Target, an SH3 domain-containing protein from Thermomonosporaceae: MKTLYKAAIAVMAGVMGTGTVAVPAAFADAGPAGVPVAVPAVNAYAKGLVTSHHRLAIRARPTTHSRVLGHLHPGQIVDIKCWARGQSVHGDRTWYRLGISTPEWVAGRYIRIIKGRVHHC

Starting nanobody, numbered sequentially along its chain: QLQLVESGGGLVQPGGSLRLSCEASGSTDGIIVNAWYRQAPGKQRELVAWIINGDSTFYADSVKGRFTISRDNAKNTVYLQMNSLRPEDTAIYYCAAYVDTDDDVERHWGKGTPVTVSS

Folding the sequences together gives this model.
């Protein structure tokens, strides 16, 4: 199942005579007036495989005591924006922020990174 | 187009063994994860095992120690060796492949092969 997660990628427009390197060209024309909120044409986020046996809670903060916002399913592929330290879950304090504009977190214990690299938030 | 074809299913007595095969053909170069899922009547499709290309294997708790996933890269074939079969293993077994594309990772399904464990 392909669940579409909109990834919010910071667009750094680098149109300079000085050689500043900009974001990928796929987002070069994301303008202020009348342009819809860009849906990334190029996804720079890492891909995580959900390795839990049951539904994996999506949390508002990197803790199991925060509000549940939804669930991921075993075998699902999700975009991962970054990692942060949070509550220990079975000895693993890693939490992943999902690749969407709003902060949504999942316990890193149940995510295997299968494509790309994940940076600290 | 990627195609996945399962084989090896059938009727087997409790305690018996079966080996499922999943042959991939077509656009196979992008496969980064192979998996077996199963779906029993009236239940949701559940993960049984997966193998990440050349790295590691994972198993559902209900099958750990009894089932083994493996891959023969030369044949583009993934196997599920199922030992010590129980009636609760009765299900349609689906092969899955996760394909790395330029933009995303896509999951592709085979047609399924039925397994019945019964006296």
């Amino acid at each position: 199942m392909k669940t579409l997660y909109k990834a919010a990628i910071a667009v750094m427009a680098g149109v300079m005579g000085t050689g500043t390197v900009a974001v990928p060209a796929a987002f070069a024309d994301a303008g202020p007036a009348g342009v819809p909120v860009a849906v990334p044409a190029v996804n720079a986020y890492a891909k995580g495989l959900v390795t839990s046996h049951h539904r994996l809670a999506i949390r508002a903060r990197p803790t199991t005591h925060s509000r549940v916002l939804g669930h991921l399913h075993p075998g699902q592929i999700v975009d991962i924006k970054c990692w942060a330290r949070g509550q220990s879950v079975h000895g693993d304090r890693t939490w992943y922020r999902l690749g969407i504009s709003t902060p949504e977190w999942v316990a890193g214990r149940y995510i295997r990174i299968i494509k790309g690299r994940v940076h600290h938030c | 187009q990627l195609q996945l074809v399962e084989s090896g299913g059938g009727l087997v007595q409790p305690g018996g063994s079966l080996r499922l095969s999943c042959e991939a053909s077509g656009s196979t170069d992008g496969i980064i994860v192979n998996a077996w899922y199963r779906q029993a009547p009236g239940k949701q499709r559940e993960l049984v095992a997966w193998i990440i290309n050349g790295d590691s294997t994972f198993y559902a708790d209900s099958v750990k120690g009894r089932f083994t996933i493996s891959r023969d890269n030369a044949k583009n074939t993934v196997y599920l060796q199922m030992n010590s079969l129980r009636p609760e293993d009765t299900a349609i077994y689906y092969c899955a492949a996760y394909v790395d594309t330029d933009d995303d990772v896509e999951r592709h399904w085979g047609k399924g092969t039925p397994v019945t464990v019964s006296s």

All structures and effects on binding described here were predicted by a computer model, and none was measured.

The first mutant was V33W/Y98N/T101Q. In the starting design, which served as the baseline, V33 in CDR1 rested against target I114. In CDR3, Y98 lay across target L49 and I77 and hydrogen-bonded to the backbone of target G75, while the backbone of T101 bonded to target K115. Predicted affinity was far lower, and the complex could not be modelled reliably. Asparagine probably left the hydrophobic patch uncovered and tryptophan may have crowded I114, but their effects could not be separated.

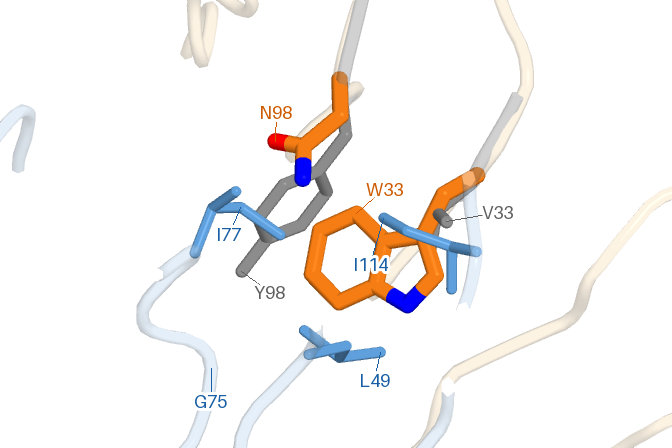
Y98N and V33W near target L49, G75, I77 and I114, with old side chains in gray, new ones in orange and target residues in blue. Throughout, dashed lines are the polar contacts of just the one model drawn; the text goes by what most predictions agree on, which may be fewer bonds.

D100W/V105N changed two CDR3 residues: D100, which formed a salt bridge with target K115, and V105, which sat against target K47 and I77. Predicted binding was greatly reduced, with no dependable placement of the nanobody. Giving up a charge pair while making a nonpolar contact polar was a plausible cause.

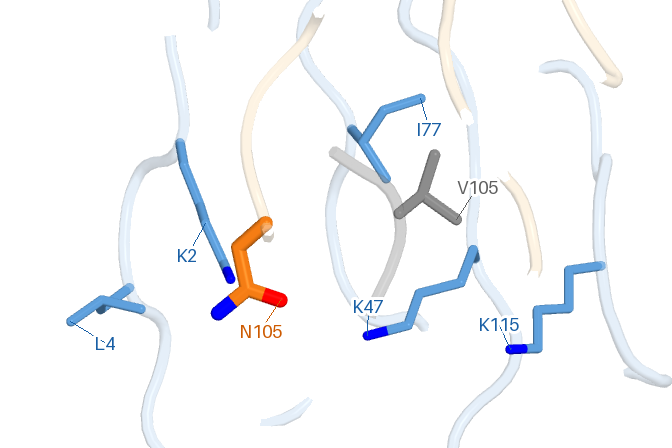
V105N among target residues including K47, I77 and K115.

D55G removed a CDR2 side chain that had no consistent contact with the target. The substitution was predicted to be neutral and was not kept. Glycine made no lasting contact either, and although binder I52 lost touch with target R112, the aspartate appeared dispensable.

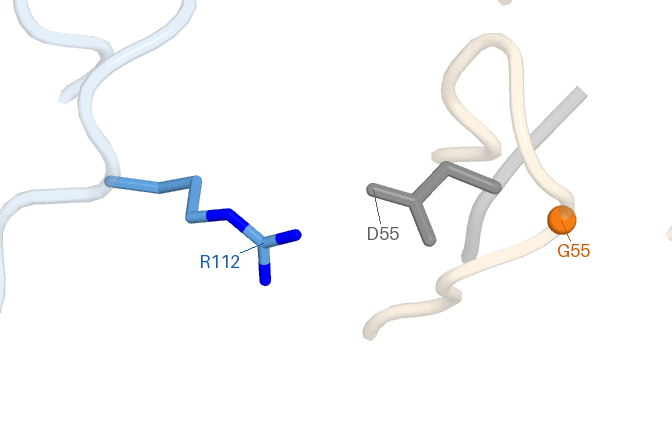
D55G shown with target R112.

D104R/R107H altered the CDR3 residues that formed a salt bridge with target K47 (D104) and a hydrogen bond to the backbone of target G75 (R107). The mutant underperformed badly in silico and gave no trustworthy binding geometry. Arginine at 104 may have repelled the lysine, and histidine at 107 may have been too short to reach G75.

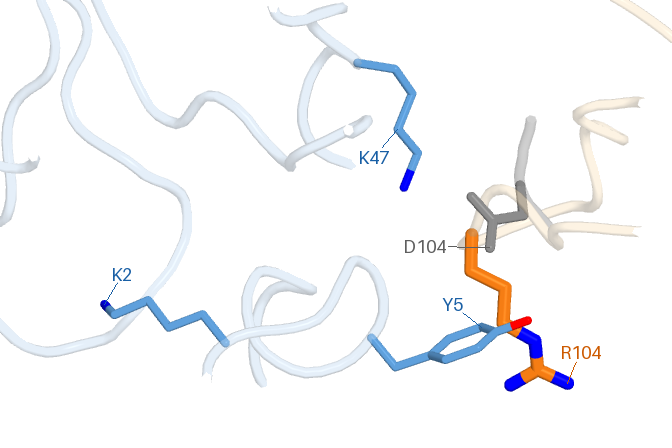
D104R beside target K2, Y5 and K47.

V105W enlarged the valine that lay against target K47 and I77. This single substitution was predicted to be strongly deleterious. The new contacts could not be assigned with confidence, but the likely reading was that an indole ring did not fit a space suited to a small branched side chain.

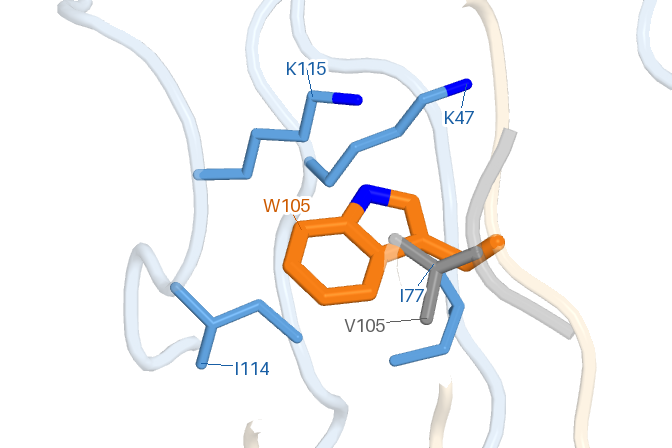
V105W with target K47, I77, I114 and K115.

W50S/Y98M replaced two aromatic residues: W50 in CDR2, which covered target L49 and T51, and Y98, which engaged target L49, I77 and G75. The modelled interface deteriorated sharply, leaving the orientation of the nanobody uncertain. Serine offered little nonpolar surface and methionine lacked the tyrosine hydroxyl, so either could have undermined the contact around L49.

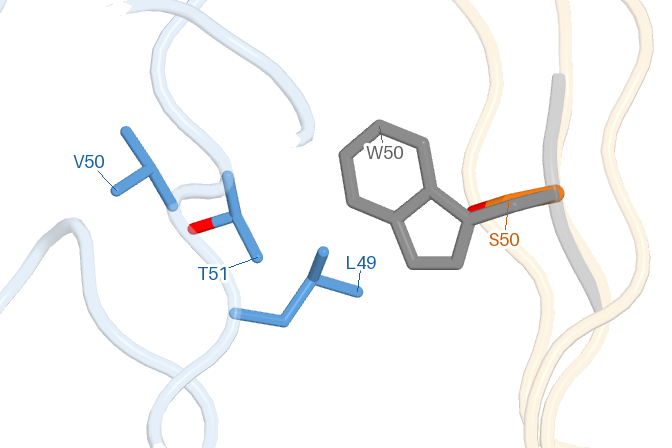
W50S next to target L49, V50 and T51.

W50T/V105E again changed the tryptophan over target L49 and T51, this time with the valine beside target K47 and I77. Predicted affinity was much lower, and no reliable complex emerged. Glutamate could in principle have paired with K47, but any such benefit was probably outweighed by placing a charge next to I77, by losing the large ring at 50, or by both.

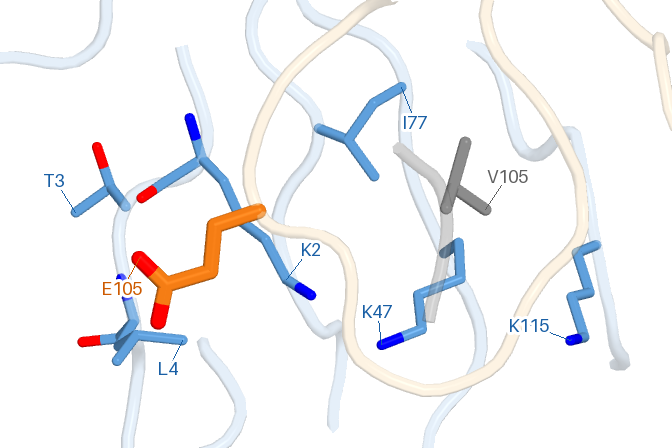
V105E among target residues including K47, I77 and K115.

Y98F/D103P removed the hydroxyl from the tyrosine bonded to target G75 and put proline at a CDR3 position that only grazed target K47. Predicted binding was reduced, and the arrangement of the partners was unresolved. Phenylalanine could not supply the side-chain hydrogen bond, while proline may have restricted the loop unfavorably.

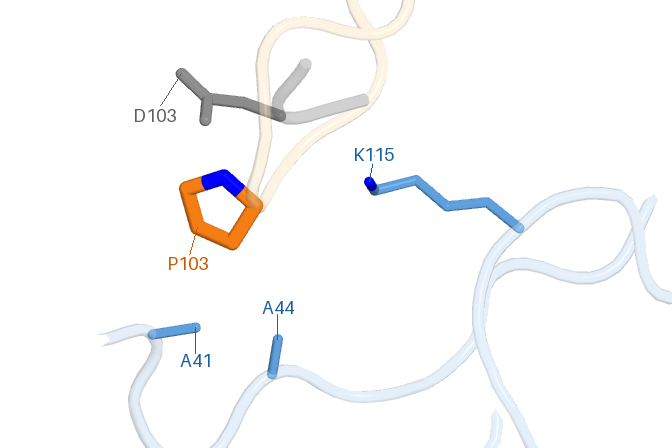
D103P with target A41, A44 and K115.

S56D placed an acid in CDR2, where serine had hydrogen-bonded to target R112. Predicted affinity was higher, and this mutant became the baseline. D56 formed a salt bridge with R112, and the nanobody shifted so that its F58 met target H53. Pairing a carboxylate with the positively charged guanidinium group was the likeliest source of the gain, perhaps helped by the added aromatic contact.

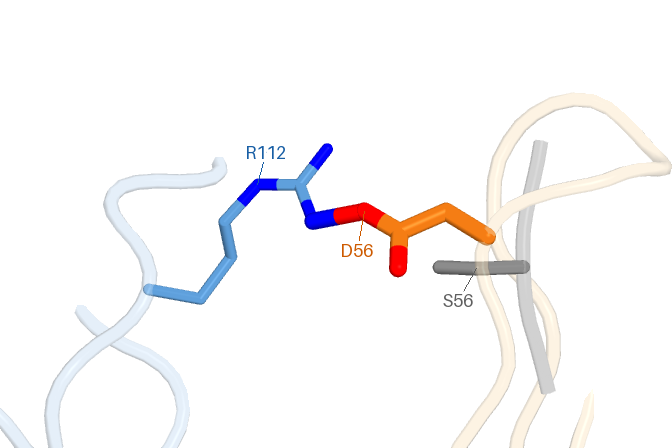
S56D beside target R112.

D56V/T101Q/R107D changed that new partner of target R112, along with T101, whose backbone bonded to target K115, and R107, which bonded to target G75. The combination was predicted to be highly deleterious and yielded no credible docking arrangement. Valine could not pair with arginine, and aspartate could not donate a hydrogen bond to a backbone carbonyl, so polar anchors were probably lost in both CDR2 and CDR3.

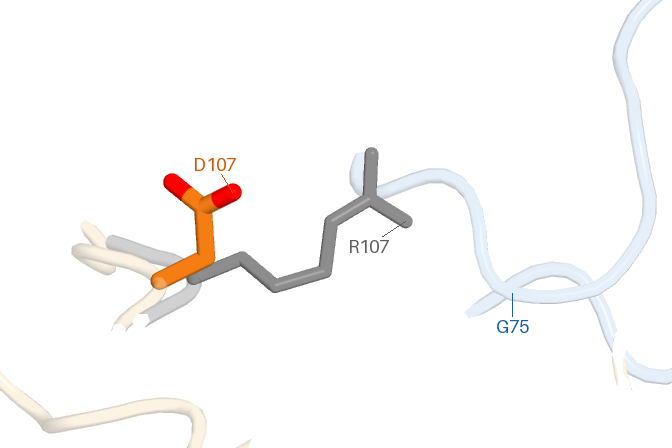
R107D shown with target G75.

I32W/Y98M enlarged a CDR1 residue that touched target I114 and replaced the tyrosine at target L49, G75 and I77. The mutant underperformed the baseline by a wide margin in silico, and its contacts were too uncertain to interpret. The result was consistent with a need for tyrosine at 98, although excess bulk at 32 could also have contributed.

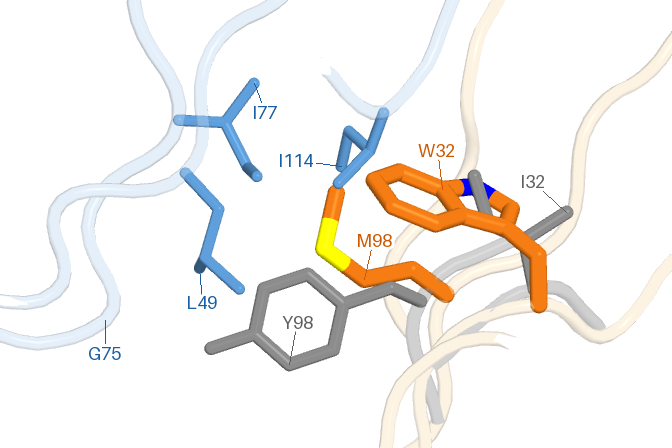
Y98M and I32W near target L49, G75, I77 and I114.

Y98H/T101S put a different ring in place of the same tyrosine and trimmed the threonine whose backbone bonded to target K115. Predicted binding was severely reduced, without a well-defined complex. Because serine retained the backbone groups, suspicion fell mainly on histidine, which is shorter than tyrosine and less suited to covering aliphatic side chains. Neither substitution was tested alone.

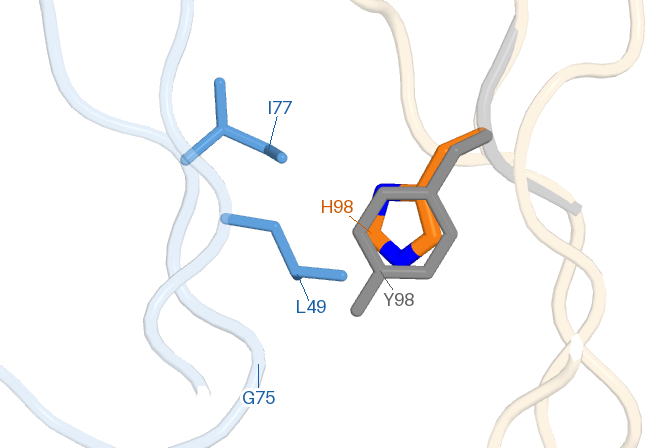
Y98H with target L49, G75 and I77.

G30R/G54D added charged side chains at glycines in CDR1 and CDR2, neither of which made persistent contact with the target. The modelled interface improved, and both substitutions were carried into the baseline. The nanobody moved on the target, yet neither new residue engaged it steadily, so the contacts did not explain the gain.

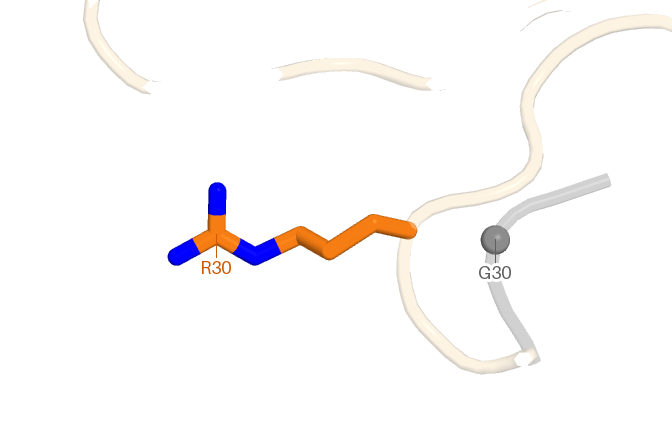
G30R, with no target residue near enough to be drawn.

I32L/F58G/D102G spanned all three CDRs. I32 had rested on target I114, F58 had lain against target S52 and H53, and D102 had bonded through its backbone to target K115. The mutant outperformed the baseline in silico and replaced it. L32 kept the I114 contact and G102 kept the backbone bond, whereas G58 made no regular contact. As the nanobody repositioned, its V33 reached target L49, its W50 left that residue, and its D104 lost a backbone bond to K115. The glycines may have let the loops settle differently, but no single substitution could be credited.

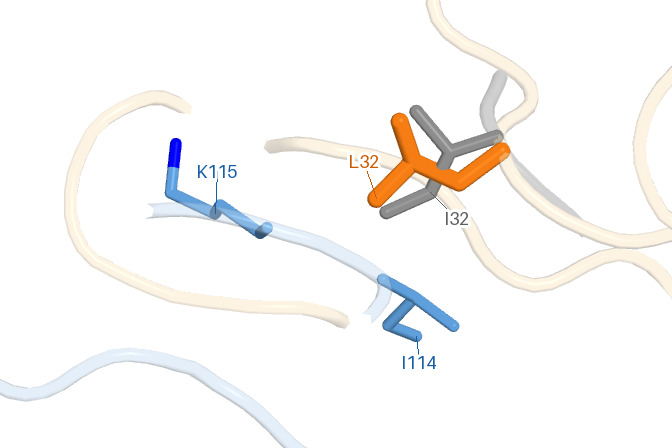
I32L beside target I114 and K115.

R107H, now on its own, shortened the CDR3 side chain that hydrogen-bonded to the backbone of target G75. Predicted affinity was lower. In the shifted complex, histidine only brushed target G75 and I77, suggesting that the bond depended on the reach of arginine.

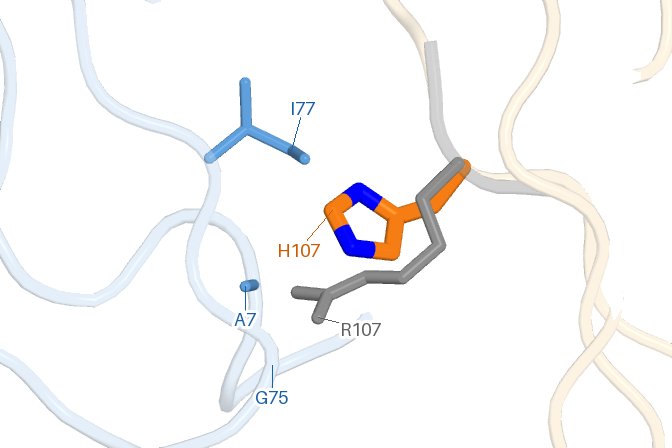
R107H with target A7, G75 and I77.

W50N/D103E replaced the tryptophan, which in this baseline lay against target T51 and R112, and lengthened an acid in marginal contact with target K47. The modelled interface deteriorated greatly. N50 scarcely reached target L49, E103 remained at the fringe of K47, and the nanobody shifted so that its Y98 no longer sat closely against target G75. Loss of the broad indole surface was the more likely cause, in keeping with the other W50 mutants, although each carried a second substitution.

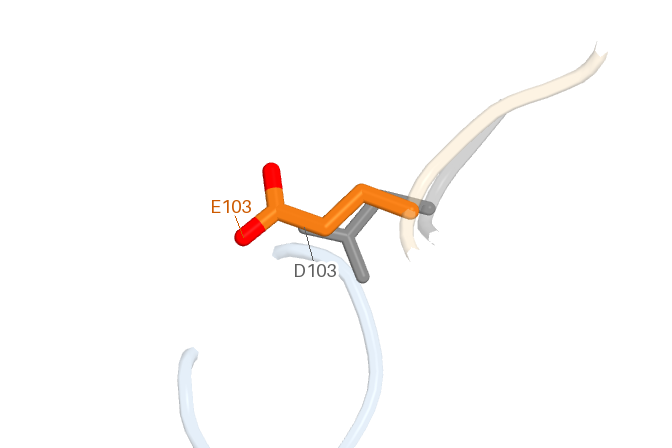
D103E, with no target residue within drawing distance.

Y98L changed only the tyrosine, which covered target L49, G75 and I77 and bonded to the G75 backbone. It was predicted to be strongly deleterious. Leucine still touched L49 and I77 but no longer engaged G75. The nanobody moved, bringing its L47 to target G75 and its W50 to target L49, while its L32 lost target I114 and its V33 lost L49. Hydrophobic contact alone therefore seemed insufficient, and tyrosine probably also helped hold the surrounding interface in register.

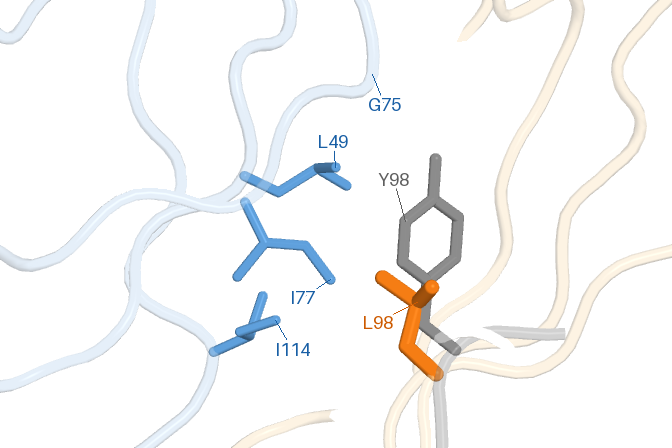
Y98L near target L49, G75, I77 and I114.

L32I/Y98F/D103N restored isoleucine at the contact with target I114, removed the hydroxyl from the tyrosine at target G75, and neutralized the acid on the edge of target K47. Predicted binding was greatly reduced. F98 stayed on target L49 and I77 without the hydrogen bond, I32 only skimmed target M1 and I114, and N103 lightly touched target K47 and K115. In the altered orientation, binder Y37 bonded to the G75 backbone instead, but binder V33 left L49 and binder D61 lost its hydrogen bond to target H53. The resemblance to Y98L pointed to the missing hydroxyl, though the other substitutions may have added to the loss.

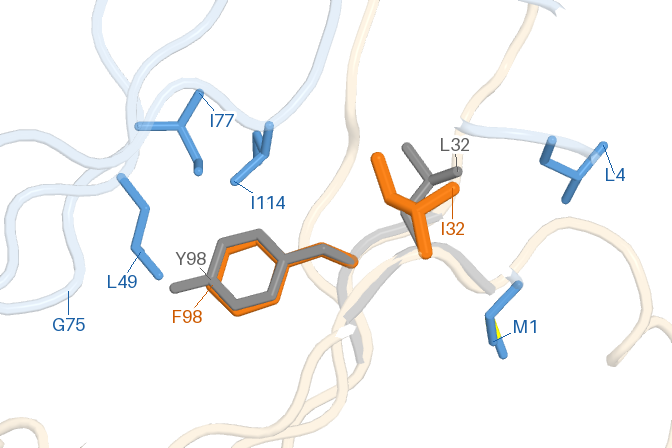
Y98F and L32I among target residues including L49, G75, I77 and I114.

D104N removed the charge from the CDR3 residue that formed a salt bridge with target K47. Predicted binding was essentially unchanged, and the baseline kept its aspartate. The nanobody shifted and asparagine hydrogen-bonded to K47, so a neutral polar partner appeared sufficient for this lysine.

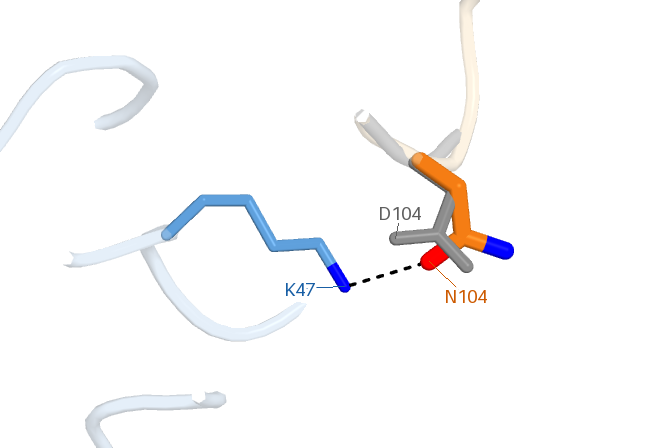
D104N beside target K47.

The best design overall carried G30R/I32L/G54D/S56D/F58G/D102G. Its predicted affinity was far higher than that of the starting nanobody, and its interface was modelled with confidence.

Final sequence: QLQLVESGGGLVQPGGSLRLSCEASGSTDRILVNAWYRQAPGKQRELVAWIINDDDTGYADSVKGRFTISRDNAKNTVYLQMNSLRPEDTAIYYCAAYVDTGDDVERHWGKGTPVTVSS

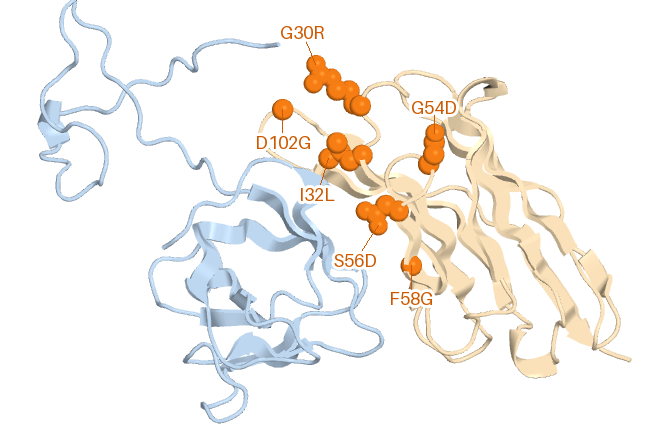
The whole final complex, with the target in pale blue, the nanobody in pale orange and side chains that differ from the start as orange spheres.

Taken together, the predictions favored a binder that covered the hydrophobic strand residues L49, I77 and I114 of the target and offered polar partners to the basic residues around them. Binder Y98 was central, combining a ring over target L49 and I77 with a hydrogen bond to the G75 backbone, which the long side chain of binder R107 also reached. Aliphatic residues suited the neighboring contacts: binder L32 and V33 on target I114, and a compact V105 against target K47, I77 and K115. Tryptophan was favored at binder position 50, over target T51 and R112, although that evidence came only from combined substitutions. Binder I52 also touched R112, and framework residues L47 and D61 met target P74 and H53, respectively, but these positions were never varied.

Among the polar contacts, the predictions favored aspartate at binder position 56 opposite target R112. The best design also retained D100 and the backbone at 102 for target K115, while either aspartate or asparagine served at 104 opposite target K47. The clearest changes to avoid were replacing Y98, putting a bulky ring at 105 and shortening R107. On the weaker evidence of combined substitutions, the predictions also disfavored small polar residues at 50, tryptophan at 32, 33 or 100, polar residues at 105, and a positive charge facing target K47.